The target was a DUF1292 domain-containing protein from Paenibacillaceae.

Target sequence: MNITIRNAQLEQVPEPERGYIGKVELVVEGHAEPYEVTLFTKRGKEWDYSLHFLNEPGKEEEILALETLISEDDDMFDRIIDAVWDFYEANEEQSASE

Starting antibody Fv, numbered sequentially along each chain: VH: QVQLQESGPGLVKPSETLSLTCTVSGFSFNLYYYHWVRQAPGKGLEWLGVIFSDGSPKYNTPFTSRLTISVDTSKNQFSLKLSSVTAADTAVYYCARGGRSSPAHWGQGTLVTVSS VL: EIVLTQSPDFQSVTPKEKVTITCRASQSLTYNLHWYQQKPDQSPKLLIKHVSTLASGIPSRFSGSGSGTDFTLTINSLEAEDAATYYCQQGKGGRLTFGQGTKLEIK

The two are predicted to dock like this:
């Protein structure tokens, strides 16, 4: 499965929930529609996620195959998490310089 | 820009404990993984271990009996202690920050020589 | 333990040439393969993460590709400043190993 990360965002959740919400756009070669992974962590170590079609509904068998990969392959999940942290670092550098 | 700086003695006697500290600045300390990597003179890179900012370490297998990695979040520091050193432990020691499996930001390194 | 074997160990190349460095893993990897550049007397610098994603600030002449056990770092038009040692690195399960390194000389 050939996957491209097209966009990544991270926002800090304000009180009372606190924590961080990440959003990552995925494009899978040969799949009908792009995807969004929404990620949540309280402290940066453990992450919960949900997988959805980005805009238009695609094929059910394709999203189920992608969810199986994300849930079972630590390498793929680490890649998604790192994209979220890259965005966070870029935003903190921007804030510190201003 | 995150900055990492290694500090500690440059000379350690055989059988003693090598002790280094990495000070992290410019960014929040929490939420990241912190690595120690070393490089013997003229040799390649050797990963020693990693610690998450909550104090949970993982060590490369050959070092599990001699290596301790720890954090002090109040000082934005993490540390390395390597006991029972020999000349084979002479190396440049790097600290680095990143994800669990991909150190991205590295300190400049510090040479530690093990010699009588 | 996952062993990474780089090829070649050493290469002398002319500026503006295309350079290819390979990394072979002893086990299949999905995206957990990264590339570092280390210039003499400097710390390693992350070039490419997760097989093919350029790290921030890295020139576009660097690219990465591969899958399974076979991975490649490519420098499309070599510049004199690219003289360095290059390392591949994997971190499956949070345990890191590096390849033995590939030294590039510019001539």
């Amino acid at each position: 499965m050939n996957i491209t990360i097209r966009n990544a965002q991270l926002e800090q959740v304000p009180e009372p929930e606190r924590g961080y919400i990440g959003k990552v756009e995925l494009v899978v070669e040969g799949h009908a529609e792009p995807y969004e992974v929404t990620l949540f962590t309280k402290r940066g170590k453990e992450w919960d996620y949900s997988l959805h079609f980005l805009n238009e509904p695609g094929k059910e068998e394709e999203i189920l195959a992608l969810e199986t990969l994300i849930s079972e392959d630590d390498d793929m999940f680490d890649r998604i998490i790192d994209a979220v942290w890259d965005f966070y670092e870029a935003n903190e550098e921007q804030s510190a310089s201003e | 820009q995150v900055q990492l700086q290694e500090s500690g003695p440059g000379l350690v006697k055989p059988s003693e404990t090598l002790s280094l500290t990495c000070t992290v600045s410019g960014f929040s300390f929490n939420l990241y993984y912190y690595h120690w990597v070393r490089q013997a003179p003229g040799k390649g890179l050797e990963w020693l271990g990693v610690i998450f900012s909550d104090g949970s370490p993982k060590y490369n297998t050959p070092f599990t009996s001699r290596l301790t990695i720890s954090v002090d979040t109040s000082k934005n520091q993490f540390s390395l202690k390597l006991s029972s050193v020999t000349a084979a432990d002479t190396a440049v020691y790097y600290c680095a920050r990143g994800g669990r499996s991909s150190p991205a930001h590295w300190g400049q390194g510090t040479l530690v020589t093990v010699s009588s | 333990e996952i062993v990474l074997t780089q090829s070649p160990d050493f290469q002398s190349v002319t500026p503006k040439e295309k350079v290819t460095i390979t990394c072979r893993a002893s086990q299949s990897l999905t995206y957990n393969l990264h590339w570092y550049q280390q210039k003499p007397d400097q710390s390693p610098k992350l070039l490419i993460k997760h097989v093919s994603t350029l790290a921030s600030g890295i020139p576009s002449r660097f690219s990465g590709s591969g899958s399974g056990t076979d991975f490649t770092l490519t420098i499309n038009s070599l510049e004199a400043e690219d003289a360095a040692t290059y390392y591949c690195q994997q971190g499956k399960g949070g345990r890191l190993t590096f390849g033995q390194g590939t030294k590039l000389e510019i001539k």

Every structure and binding outcome here was predicted by modelling, not measured.

## Design 1

Relative to the starting antibody, heavy-chain Phe52→Ser with light-chain Tyr31→Lys and Leu96→Phe was predicted to strongly disfavor complex formation. Originally, Phe52 lay against target Gly44 and Lys45, while Tyr31 rested on target Met76 and Arg79 and hydrogen-bonded to the backbone of Met1 and Ile3. Leu96 had no stable partner. Losing two aromatic contacts was a plausible cause, but no reliable pose emerged, and the start remained the incumbent.

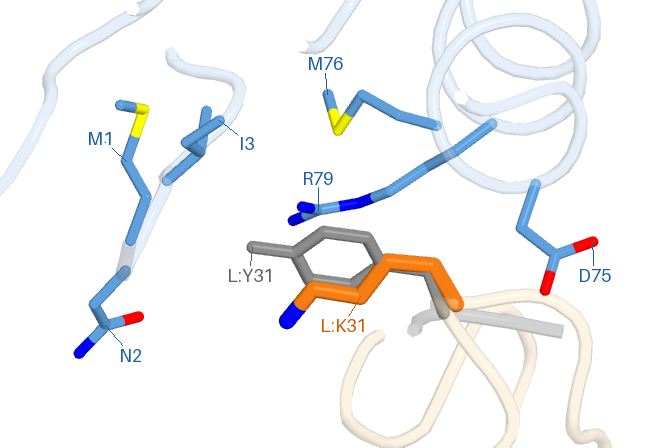
Light-chain Tyr31→Lys overlaid on the earlier pose, with the old side chain gray, the new one orange, and target residues including Ile3, Met76 and Arg79 blue. In every panel, a dashed line is a polar contact in that particular model; the description keeps to bonds found in a majority of the models.

## Design 2

With heavy-chain Arg97→Val, predicted binding was essentially unaffected. The salt bridge to target Glu89 disappeared, as did some contacts elsewhere, but heavy-chain Tyr32 met target Trp85 and the heavy-chain Arg100 backbone bonded to target Asp82. Such gains may have offset the losses. The mutation was not kept.

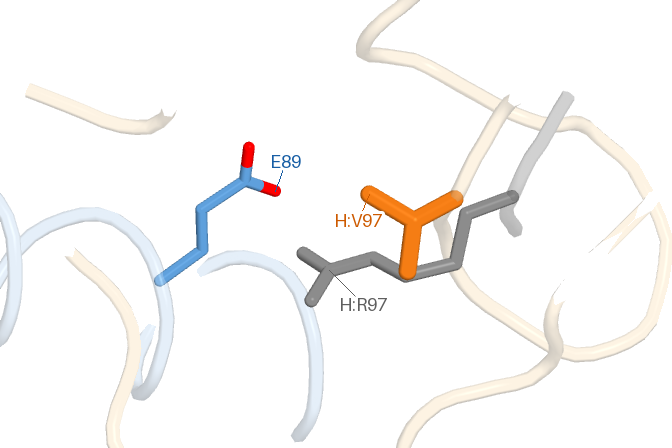
Heavy-chain Arg97→Val beside target Glu89.

## Design 3

Once light-chain Ala55→Val was in the sequence, computed affinity was about the same. Neither side chain engaged the target consistently from this CDR-L2 position, and the incumbent stayed.

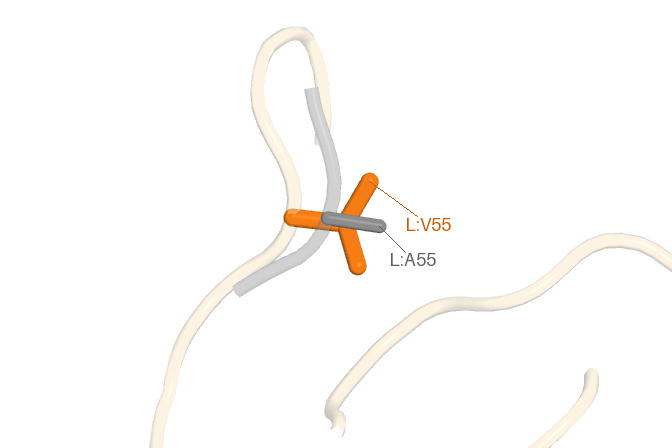
Light-chain Ala55→Val, with no target residue near enough to draw.

## Design 4

Heavy-chain Phe27→Lys and Gly99→Ser left the modelled hold on the target tighter. In CDR-H1, Phe27 had leaned on target Glu89, Glu92 and Glu93; lysine kept the latter two contacts and hydrogen-bonded to the Glu92 backbone. In CDR-H3, Ser99 turned a glancing contact with target Asp82 into a hydrogen bond, while heavy-chain Ser102 lost its own. Light-chain Lys92 also gained a salt bridge to target Asp75.

A cation and a hydroxyl plausibly suited this acidic surface, though neither was tested alone. Both were carried forward.

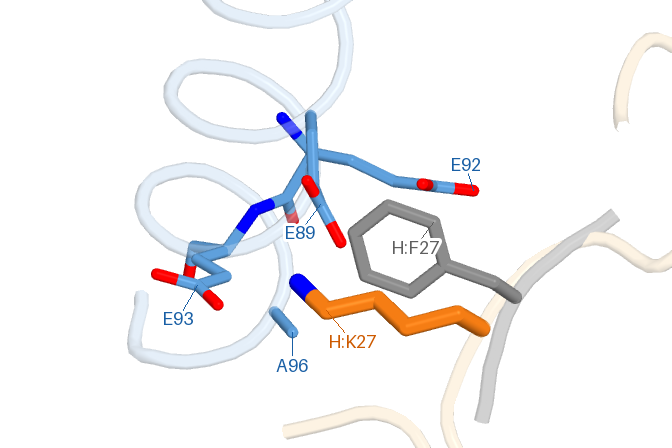
Heavy-chain Phe27→Lys beside target Glu89, Glu92 and Glu93.

## Design 5

Introducing heavy-chain Ser102→Tyr gave tighter predicted binding. The serine no longer had a regular partner, whereas tyrosine hydrogen-bonded to Asp86 on a target helix, probably because its hydroxyl reached farther. This design became the incumbent.

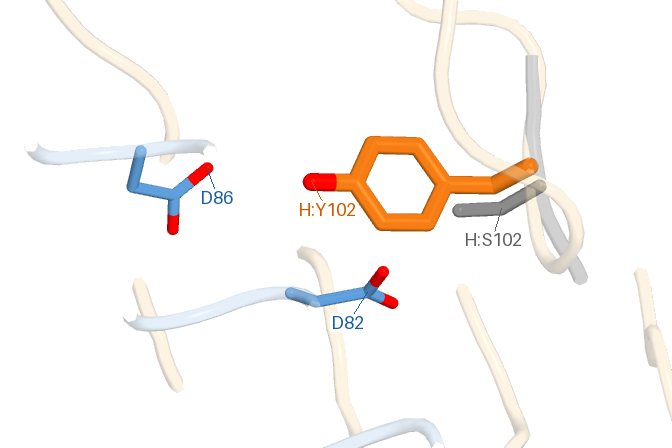
Heavy-chain Ser102→Tyr beside target Asp82 and Asp86.

## Design 6

Against the incumbent, heavy-chain Phe52→Trp and Arg97→Lys with light-chain Thr30→Ala were predicted to strongly disfavor the complex, and were dropped. Phe52 had covered target Gly44 and Lys45, Arg97 had paired with target Glu89 and Glu92, and Thr30 had hydrogen-bonded to target Asp73 while touching Met76. Without a dependable new pose, the effects could not be separated.

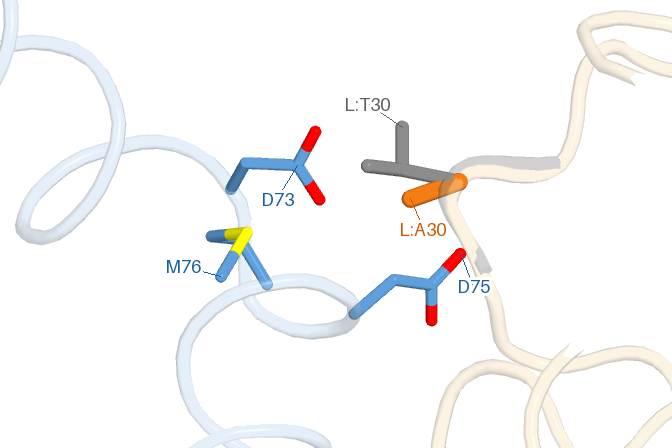
Light-chain Thr30→Ala overlaid on the earlier pose, near target Asp73, Asp75 and Met76.

## Design 7

With heavy-chain Tyr102→Arg, predicted binding suffered greatly. Arginine replaced the hydrogen bond to target Asp86 with salt bridges to Asp82 and Asp86, while light-chain Lys92 lost its bridge to target Asp75. These contacts did not readily explain so large a decline. Tyrosine was retained.

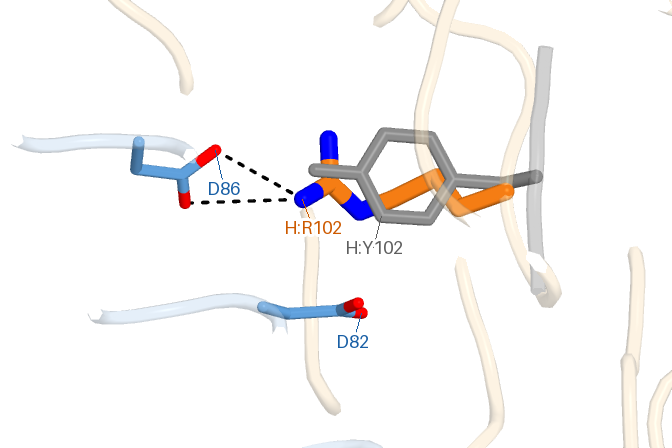
Heavy-chain Tyr102→Arg beside target Asp82 and Asp86.

## Design 8

Once heavy-chain Ser28→Arg, Tyr33→Val and Asp54→Asn were in place, expected affinity was much lower. The Ser28 backbone had bonded to target Glu92, Tyr33 had grazed target Lys45, and Asp54 had formed a salt bridge with that lysine. Neutralizing Asp54 may have contributed, but the antibody could not be placed with confidence. The incumbent stood.

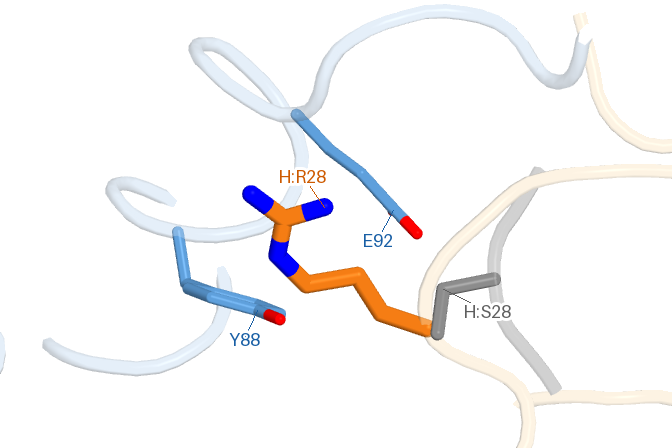
Heavy-chain Ser28→Arg overlaid on the earlier pose, near target Tyr88 and Glu92.

## Design 9

Heavy-chain Lys27→Phe with light-chain Thr30→Ile and Tyr31→Lys left the predicted hold far looser, and none was kept. Lys27 had rested on target Glu92. The light-chain mutations removed the hydroxyl at target Asp73 and the ring over target Met76 and Arg79. No trustworthy pose showed which change mattered most.

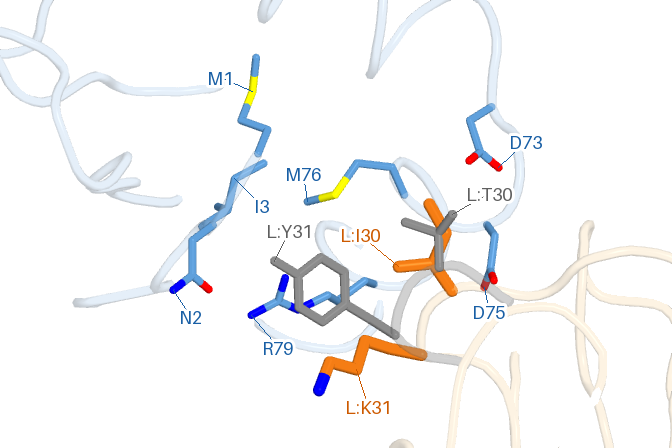
Light-chain Thr30→Ile and Tyr31→Lys near target Ile3, Asp73, Met76 and Arg79.

## Design 10

Introducing light-chain Tyr31→Arg alone gave much looser modelled binding. Arginine still lay against target Arg79, but this brought like charges together and sacrificed both the packing on target Met76 and the bond to the Ile3 backbone. Salt bridges to target Lys45 and Asp75 were lost elsewhere. The site apparently preferred a neutral aromatic residue, and tyrosine stayed.

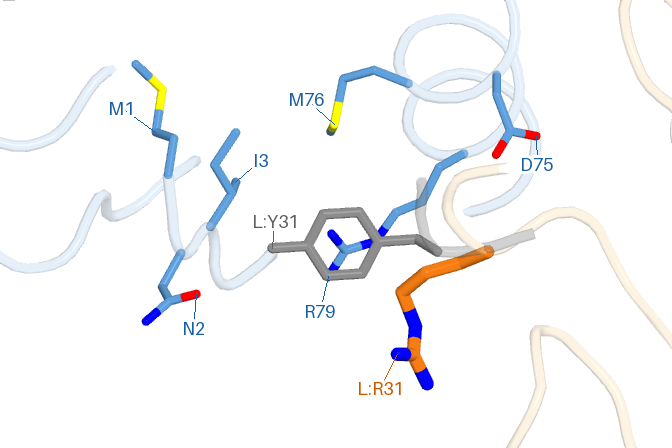
Light-chain Tyr31→Arg near target Ile3, Met76 and Arg79.

## Design 11

Relative to the incumbent, heavy-chain Phe52→Ser and Tyr102→Pro with light-chain Thr30→Ile were computed to strongly disfavor association. The replaced side chains had engaged target Gly44, Lys45, Asp86 and Asp73, and proline may also have strained CDR-H3. No credible pose was available to check this, and the design was set aside.

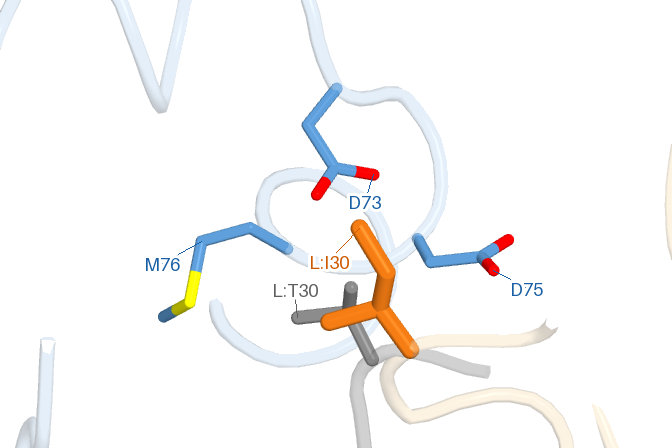
Light-chain Thr30→Ile near target Asp73, Asp75 and Met76.

## Design 12

With heavy-chain Phe52→Ser on its own, predicted binding suffered severely. The ring had spanned target Gly44 and Lys45, whereas serine only brushed Lys45. The antibody shifted, losing hydrogen bonds to target Glu92 and packing on target Asp73, which suggested that the ring helped seat the whole interface. The incumbent was unchanged.

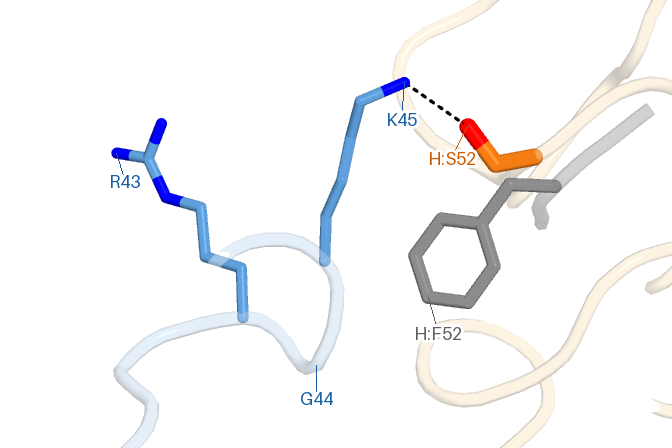
Heavy-chain Phe52→Ser beside target Arg43, Gly44 and Lys45.

## Design 13

Once heavy-chain Phe52→Tyr and Ser56→Asp and light-chain Thr53→Ser were present, predicted affinity was higher. Tyr52 preserved the ring packing and added a hydrogen bond to the backbone of target Arg43. Asp56 converted a hydrogen bond with target Lys45 into a salt bridge, and the heavy-chain Ser28 backbone gained a bond to target Ser95. Light-chain position 53 made no lasting contact before or after.

A closer match between CDR-H2 and this basic loop was the likely explanation, although no mutation was isolated. All three entered the incumbent.

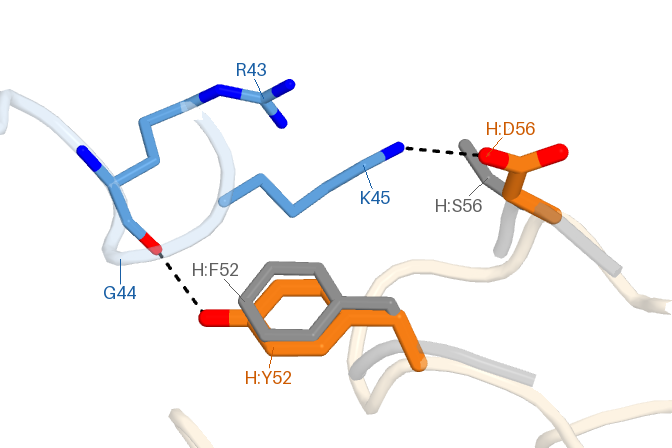
Heavy-chain Phe52→Tyr and Ser56→Asp beside target Arg43, Gly44 and Lys45.

## Design 14

Heavy-chain Lys27→Phe and Asp56→Ser with light-chain Thr30→Ser left the computed hold looser. Phe27 touched target Glu92 and Ala96 but lost a backbone bond to Ser95. Ser56 offered target Lys45 a hydrogen bond in place of a salt bridge. Ser30 still bonded to target Asp73 but traded packing on Asp73 and Met76 for contacts with Asp75. Poorer charge matching may have contributed, and none was adopted.

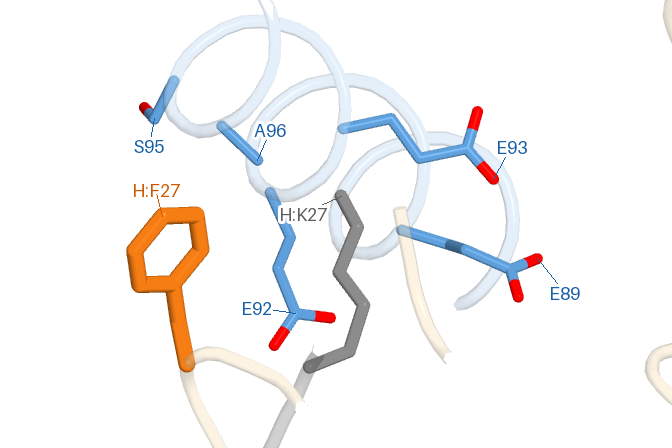
Heavy-chain Lys27→Phe near target Glu92, Ser95 and Ala96.

## Design 15

Introducing heavy-chain Gly26→Lys and Tyr52→Pro gave looser predicted binding. Gly26 had skimmed target Gln94 to Ala96, and lysine found no steady partner. Pro52 kept contact with target Lys45 but lost Gly44 and the Arg43 backbone bond. That residual packing might explain a milder decline than with serine, though the backgrounds differed. The incumbent remained.

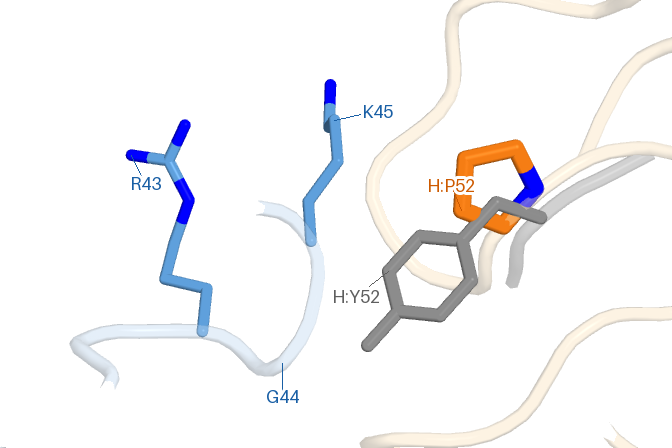
Heavy-chain Tyr52→Pro beside target Arg43, Gly44 and Lys45.

## Design 16

Compared with the incumbent, heavy-chain Ser101→Pro with light-chain Thr30→Ile and Lys92→Ser was predicted to strongly disfavor the complex. Pro101 lost faint contacts with target Asp78 and Asp82, Ile30 left target Asp73 and Met76 for Asp75, and Ser92 gave up the salt bridge to that aspartate. The pose moved, breaking bonds to target Glu89 and Asp82. New packing elsewhere apparently could not compensate, and the design was discarded.

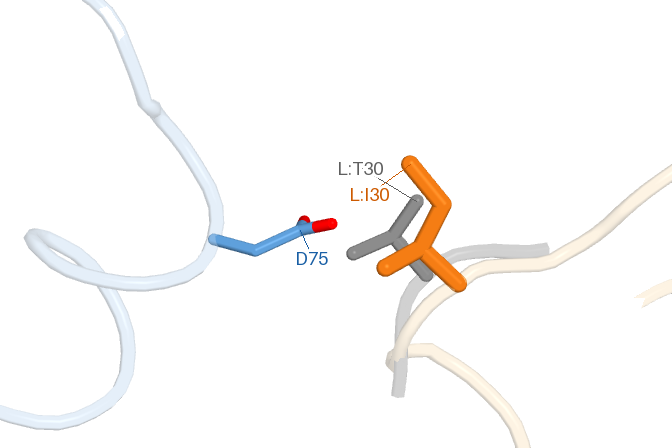
Light-chain Thr30→Ile near target Asp75, with the old binder overlaid on the new pose.

## Design 17

With heavy-chain Tyr52→Ser and Arg100→Pro and light-chain Thr30→Ile, modelled binding suffered heavily. The mutations removed the ring on the target's basic loop, a salt bridge to target Asp78 and a hydrogen bond to target Asp73. Any could have mattered, since no reliable pose resulted. None was retained.

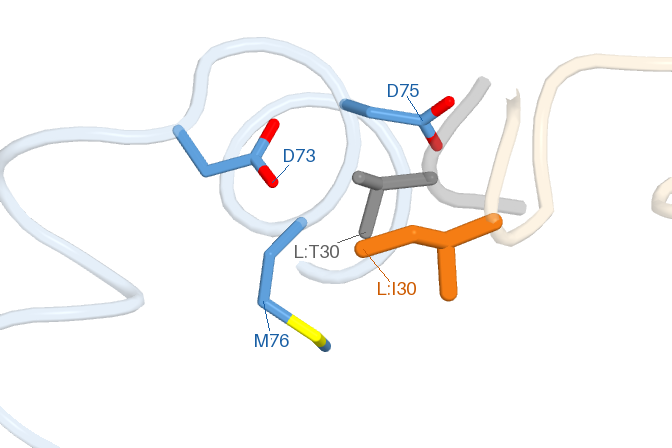
Light-chain Thr30→Ile near target Asp73, Asp75 and Met76.

## What the predictions favored

Design 13 was the best overall, with a confidently modelled interface and far better predicted binding than the start. It carried heavy-chain Phe27→Lys, Phe52→Tyr, Ser56→Asp, Gly99→Ser and Ser102→Tyr, plus light-chain Thr53→Ser.

Final sequence: VH: QVQLQESGPGLVKPSETLSLTCTVSGKSFNLYYYHWVRQAPGKGLEWLGVIYSDGDPKYNTPFTSRLTISVDTSKNQFSLKLSSVTAADTAVYYCARGSRSYPAHWGQGTLVTVSS VL: EIVLTQSPDFQSVTPKEKVTITCRASQSLTYNLHWYQQKPDQSPKLLIKHVSSLASGIPSRFSGSGSGTDFTLTINSLEAEDAATYYCQQGKGGRLTFGQGTKLEIK

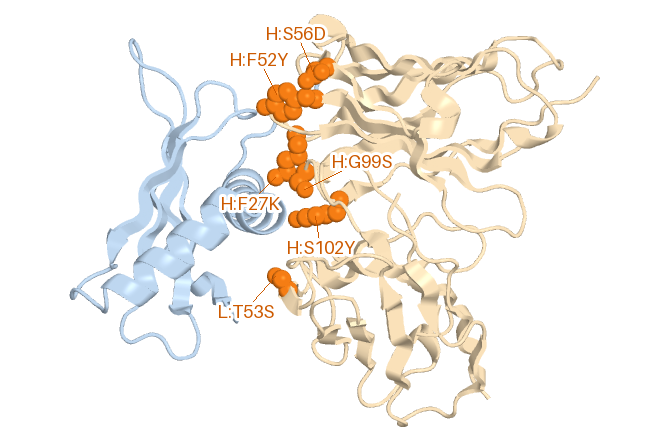
The final complex, with the target pale blue, the binder pale orange and side chains that differ from the start as orange spheres.

The predictions favored two aromatic anchors: light-chain Tyr31 over target Met76 and Arg79, and tyrosine or phenylalanine at heavy-chain position 52 against the target's Arg43–Lys45 loop. Acidic heavy-chain Asp54 and Asp56 complemented that loop's charge.

Along the target's acidic stretch from Asp73 to Glu93, the favored design presented cations at heavy-chain positions 27, 97 and 100 and light-chain positions 49 and 92, although Arg97 was replaceable in the starting antibody. Hydrogen bonds came from residues such as heavy-chain Ser99 and Tyr102 and light-chain Thr30.

Single mutations argued against serine at heavy-chain position 52, arginine at light-chain position 31, and arginine at heavy-chain position 102, despite its salt bridges. Every design that introduced a heavy-chain loop proline or replaced light-chain Thr30 was also predicted to bind less well, but always alongside other mutations, so those cautions were less certain.